Tuning a nanobody against a Pedobacter DUF3052 protein

The nanobody in this tutorial covers an exposed β-strand, flanked by charged loops and helices, on the DUF3052 domain-containing protein of Pedobacter psychrophilus. All structures and binding effects are computed, not measured.

Target sequence: MFMTSLFKKLNYKNSSEILILNAPSSFDSELLEMENITAVLRNTNSLKPIDFILCFAKNQSELDESFIKLNPLLNNDSIFWICYPKKTSKKYQCDFNRDTGFEKIRAAGLDSVRMVSVDDDWSALRFRNVELINR

Starting nanobody: EVQLVESGGGLVQPGGSLRLSCTTSTSSFPRFDMGWYRQAPGKQRELVASIEIDGSTDYADSMKGRFTISRDNARNTVFLEMNNLTTEDTAVYYCNAILFYGPDESDYYWGQGTQVTVSS

This is the structural model for those sequences.
């Protein structure tokens, strides 16, 4: 089985496990395909850092609460994505945007490096250790 | 690879003015949304101003009326004019560029920053 075209866009590199948090039911078919390739974790109970993390957040509260739990699971250069609703989404309203709302993530020493579209409702924004950006 | 080079920072007295510049070497500049962020010691990096491909601008509320962002596509340069500076404006100022490949796909680039120090 090959990785999905979306996970290729998300820079999945054959890690033995991925952490997917707060995924909507619309993402279920994507994860079913990926379960043939890698272990898909759905909670933050891991005792070790995770190399690939994708977290959905519909609003500021969910983003901040999720990041508190995710931050200890980041290694020096984990592939870390936040998915949030697009302005054009007919299903979701979001109270933060690409420029504002990521203050806790930035305070942890991370900043944005890439945005991709997940589907009609969701954008994904990748964060990376600021010390590795532009090096 | 897109490189962003900031200049124009320095030491200035309260009430003074500075003009920051950020230049790219790539002809893709007209396709960039550009922005200025700043980070004071012990604080989070925050948006100061942004200017989109179409020239639309946005400012953080505390900078409105004092700071002006502009772009010169012929010189691949974005500017930040800062007036009526106070000690609270002391920070490293970072240039940001967002390059769009399509409506929902982009890469983000950051400069290494230029120091602005406001002191008497």
């Amino acid at each position: 089985m090959f990785m999905t075209s979306l996970f290729k866009k998300l820079n999945y590199k054959n890690s033995s496990e991925i952490l997917i948090l707060n995924a909507p039911s619309s993402f279920d078919s994507e994860l079913l395909e990926m379960e043939n390739i890698t272990a898909v974790l759905r909670n933050t109970n891991s005792l070790k850092p995770i190399d690939f993390i994708l977290c959905f957040a519909k609003n500021q509260s969910e983003l901040d609460e999720s990041f508190i739990k995710l931050n200890p699971l980041l290694n020096n250069d984990s592939i870390f994505w936040i998915c949030y609703p697009k302005k054009t989404s007919k299903k979701y309203q979001c109270d933060f945007n690409r420029d504002t709302g990521f203050e806790k993530i930035r305070a942890a020493g991370l900043d944005s490096v890439r945005m991709v579209s997940v589907d009609d409702d969701w954008s994904a924004l990748r964060f990376r250790n600021v010390e590795l950006i532009n090096r | 690879e897109v490189q962003l080079v900031e200049s124009g920072g320095g030491l200035v007295q309260p009430g003074g003015s500075l003009r920051l510049s950020c230049t790219t070497s790539t002809s893709s500049f007209p396709r960039f949304d550009m922005g200025w962020y700043r980070q004071a010691p012990g604080k989070q990096r925050e948006l100061v101003a942004s200017i989109e491909i179409d020239g639309s601008t946005d400012y953080a509320d505390s900078m409105k009326g004092r700071f002006t962002i502009s772009r010169d596509n012929a010189r691949n340069t974005v500017f930040l004019e800062m007036n009526n500076l106070t000690t609270e404006d002391t920070a490293v100022y970072y240039c940001n560029a967002i390059l769009f490949y399509g409506p929902d796909e982009s890469d983000y680039y950051w400069g290494q920053g230029t120091q602005v120090t406001v002191s008497s």

Numbering runs sequentially along each chain, without an antibody scheme. Each design changes the incumbent, the best nanobody so far.

What does D107S/Y108W do in CDR3? Binder D107 forms a salt bridge with target R114, while Y108 rests against target S112, V113, R114 and L125 and shares a backbone hydrogen bond with V113.

Result: The design ranks far worse, with no reliable placement on the target. The lost charge or the larger ring could be responsible.

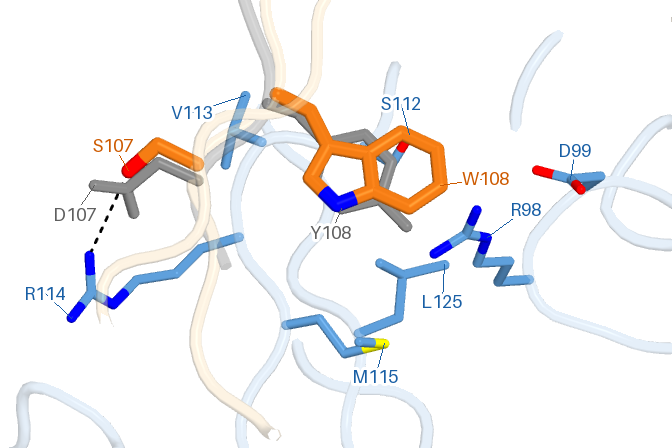
D107S/Y108W near target V113 and R114, with old side chains gray, new ones orange and target residues blue. Only one of the repeated predictions is pictured each time, with dashes for its possible hydrogen bonds; the text follows the consensus of the predictions, so the two can differ.

Binder S106, also in CDR3, pairs its backbone with target M115. How does S106A fare?

Result: It underperforms in silico. Alanine keeps the bond and packs against M115, and binder F100 and D104 gain contacts, so the contacts do not explain the setback.

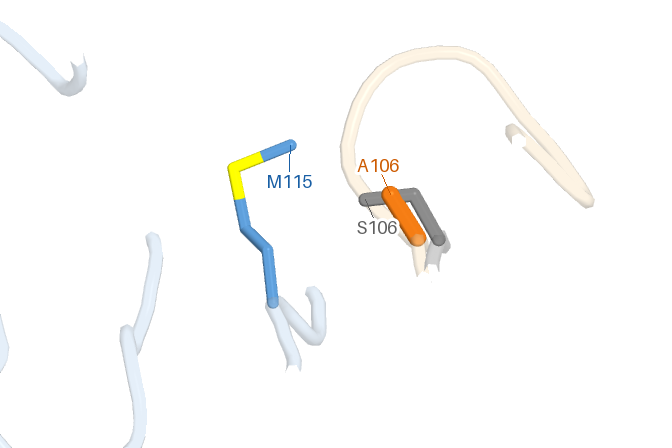
S106A beside target M115.

What about Y101L, at a CDR3 residue with no consistent target contact?

Result: The modelled interface deteriorates sharply, leaving no dependable binding geometry. The tyrosine may support the loop's shape.

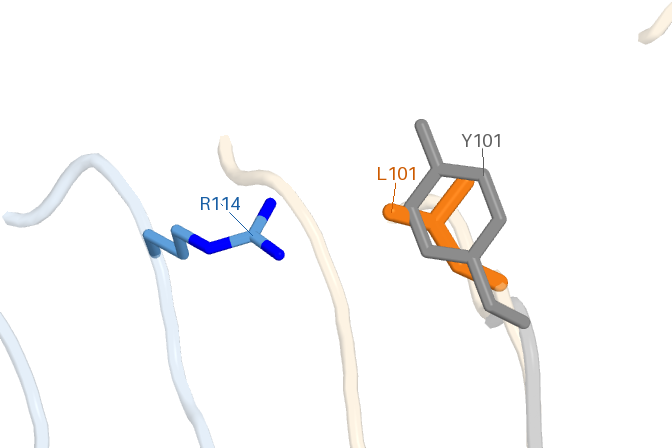
Y101L near target R114.

Binder D33 in CDR1 forms a salt bridge with target R98, and binder S106 bonds to target M115. What follows from D33P/S106F?

Result: Predicted binding is far weaker, and no convincing complex emerges. Proline might distort CDR1, or phenylalanine might crowd the strand pairing.

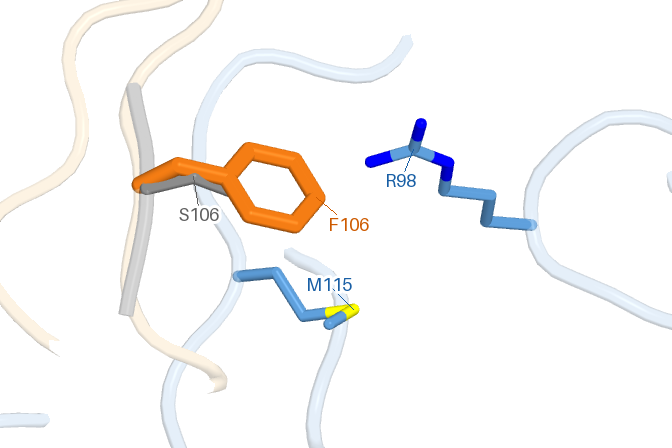
S106F near target R98 and M115.

What happens with Y108L, which replaces the ring lying against target S112 through R114 and L125?

Result: This design outperforms the start in silico and becomes the incumbent. Leucine retains the backbone bond and packs against target V113, R114 and M115. Binder Y37 and R45 gain packing on target D99 and R106 respectively, the latter bringing like charges close, while binder D33 loses its salt bridge. A compact hydrophobic side chain may sit more comfortably on this strand.

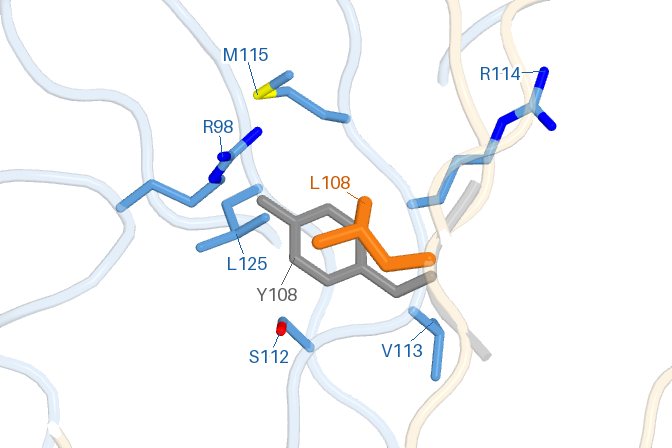
Y108L near target V113, R114, M115 and L125.

In CDR3, E105 forms a salt bridge with target R114, and L108 covers target V113 through M115. How does E105I/L108Y compare?

Result: It ranks far worse, without a credible bound arrangement. Since tyrosine merely restores the starting residue, losing the glutamate on this positive surface probably adds to the damage.

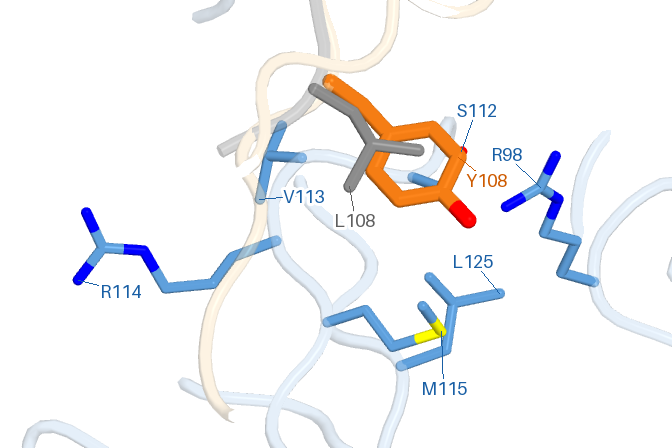
L108Y near target V113, R114 and M115.

Binder I98 in CDR3 only grazes target R98, while L108 lies on the target strand. What does I98V/L108N bring?

Result: The pair is predicted to diminish binding greatly, and placement becomes uncertain. Polar asparagine may suit leucine's site poorly, but neither change is isolated.

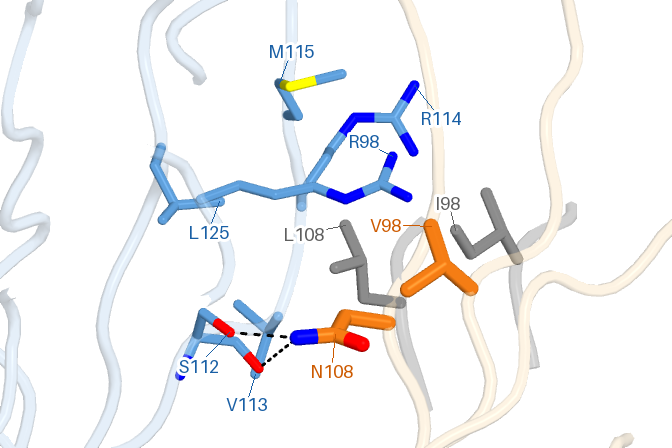
I98V/L108N near target R98, V113 and M115.

How does L108F fare, putting a nonpolar ring where leucine meets target V113 through M115?

Result: It ranks worse. Phenylalanine also touches target R98 and L125, but binder D104 loses a salt bridge with target K9. The ring may shift the loop at a cost elsewhere.

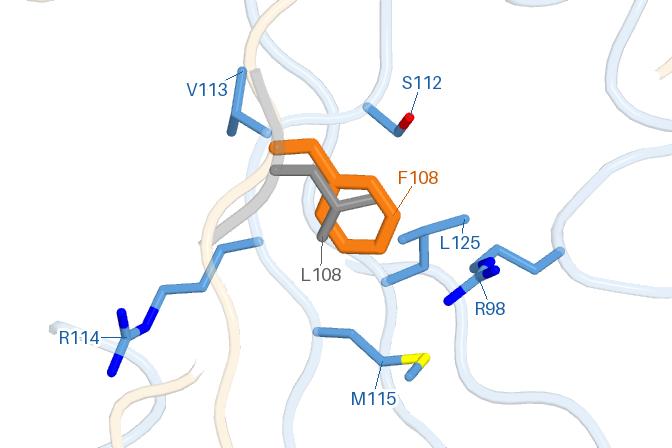
L108F near target R98, M115 and L125.

And L108T, which replaces that same strand-facing leucine with something smaller?

Result: The design underperforms severely in silico and finds no trustworthy position. Short, polar threonine probably offers too little hydrophobic surface.

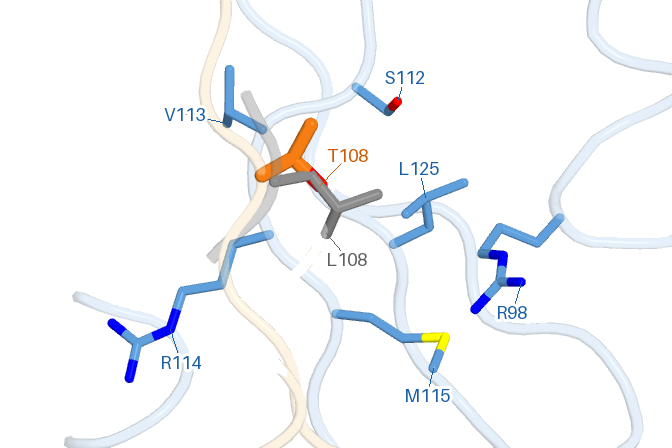
L108T near target V113, R114 and M115.

Binder F100 in CDR3 has no persistent target contact. What does F100W do?

Result: The ranking is essentially unchanged, so the incumbent stays. Tryptophan reaches target M115, but binder D104 loses its bridge to target K9, and the effects may cancel.

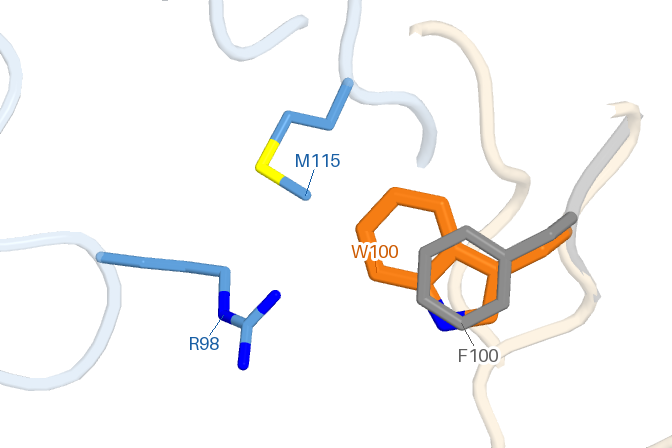
F100W near target R98 and M115.

What comes of I53T, at a CDR2 residue that makes no regular contact with the target?

Result: The design is predicted to bind more tightly, and I53T is carried forward with Y108L. Threonine makes no regular contact either, so the interface offers no explanation.

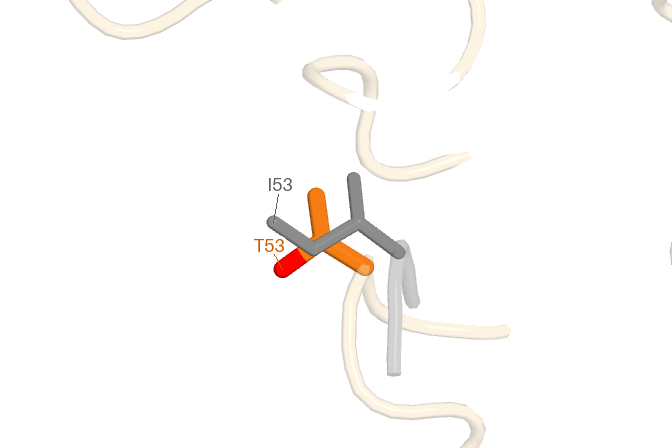
I53T, with no target residue close enough to draw.

Binder S106 still pairs its backbone with target M115. How does S106A fare on this incumbent?

Result: The modelled interface improves, and the change is kept. The backbone bond persists, binder E105 switches its salt bridge from target R114 to K9, and binder L108 loses packing on target M115 and L125. Because the same change ranked worse earlier, its value seems to depend on the surrounding sequence.

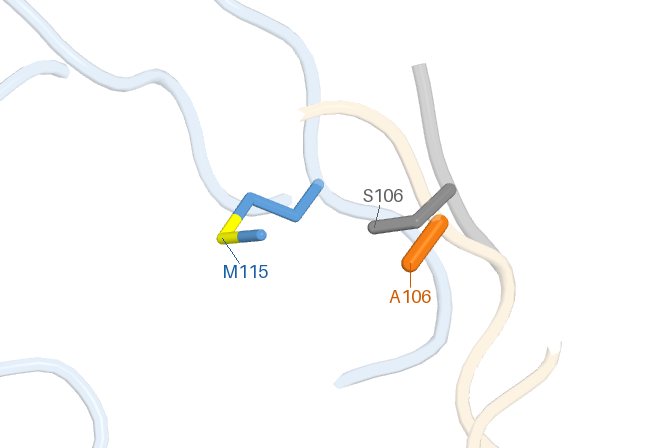
S106A beside target M115.

With binder L108 now packing against only target V113 and R114, what does L108T do?

Result: It again ranks far worse, with no reliable complex. Even with fewer contacts, leucine's hydrophobic bulk appears important.

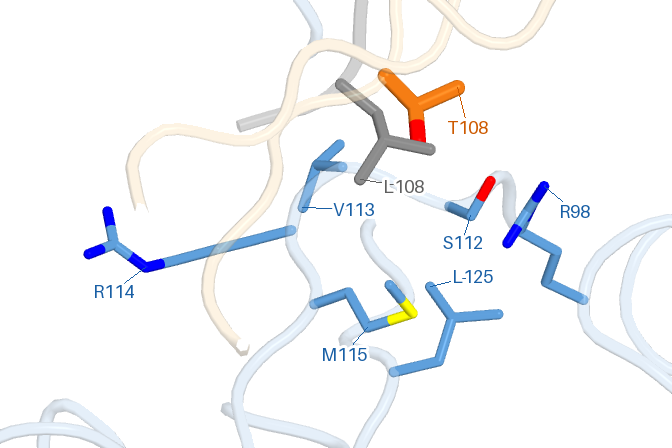
L108T near target V113 and R114.

Binder F32 in CDR1 has no lasting contact with the target. What is the effect of F32L?

Result: The design is predicted to bind more weakly. Leucine has no lasting contact either, leaving the cause unclear, though the ring may brace the binder's loops.

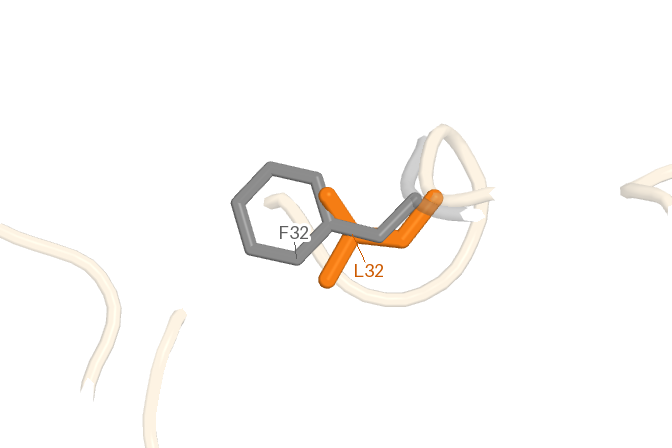
F32L, with no target residue close enough to draw.

Binder E52 in CDR2 lacks a stable target contact, and F100 just brushes target M115. How does E52K/F100W perform?

Result: The pair is predicted to boost binding and joins the incumbent. W100 packs against target M115, a plausible match of aromatic ring and methionine, while K52 makes no stable contact. F100W alone was neutral on an earlier incumbent and E52K is untested alone, so neither can take sole credit.

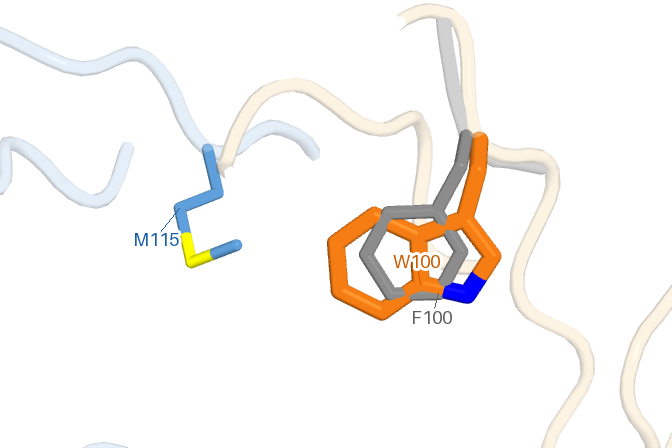
F100W beside target M115.

The best design overall is E52K/I53T/F100W/S106A/Y108L, which ranks far better than the start and has a confidently predicted interface.

Final nanobody: EVQLVESGGGLVQPGGSLRLSCTTSTSSFPRFDMGWYRQAPGKQRELVASIKTDGSTDYADSMKGRFTISRDNARNTVFLEMNNLTTEDTAVYYCNAILWYGPDEADLYWGQGTQVTVSS

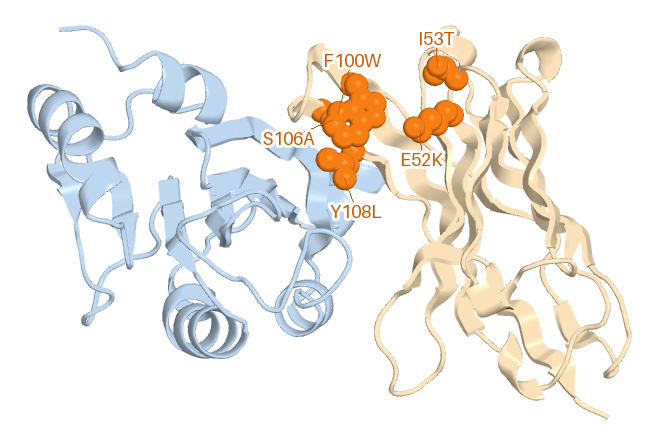
The final complex, with the target pale blue, the binder pale orange and changed side chains as orange spheres.

The predictions favor a CDR3 that pairs with the target's strand, bonding the backbones of binder positions 106 and 108 to target M115 and V113. Position 108 does best with leucine, less well with tyrosine or phenylalanine, and very poorly with threonine. Position 106 accepts a small residue, alanine or serine according to context, and tryptophan at 100 can cover target M115.

Around this core, the favored design keeps acidic D104, E105 and D107 opposite target K86, K9 and R114 respectively. Its framework extends the interface, with Y37 on target D99, Q39 and Q44 on target E103, and R45 and W110 on target D111. The predictions argue against small polar residues at binder 108, against removing CDR3's acidic side chains (tried only in paired changes), and against replacing binder F32 or Y101 with leucine, even though neither consistently touches the target.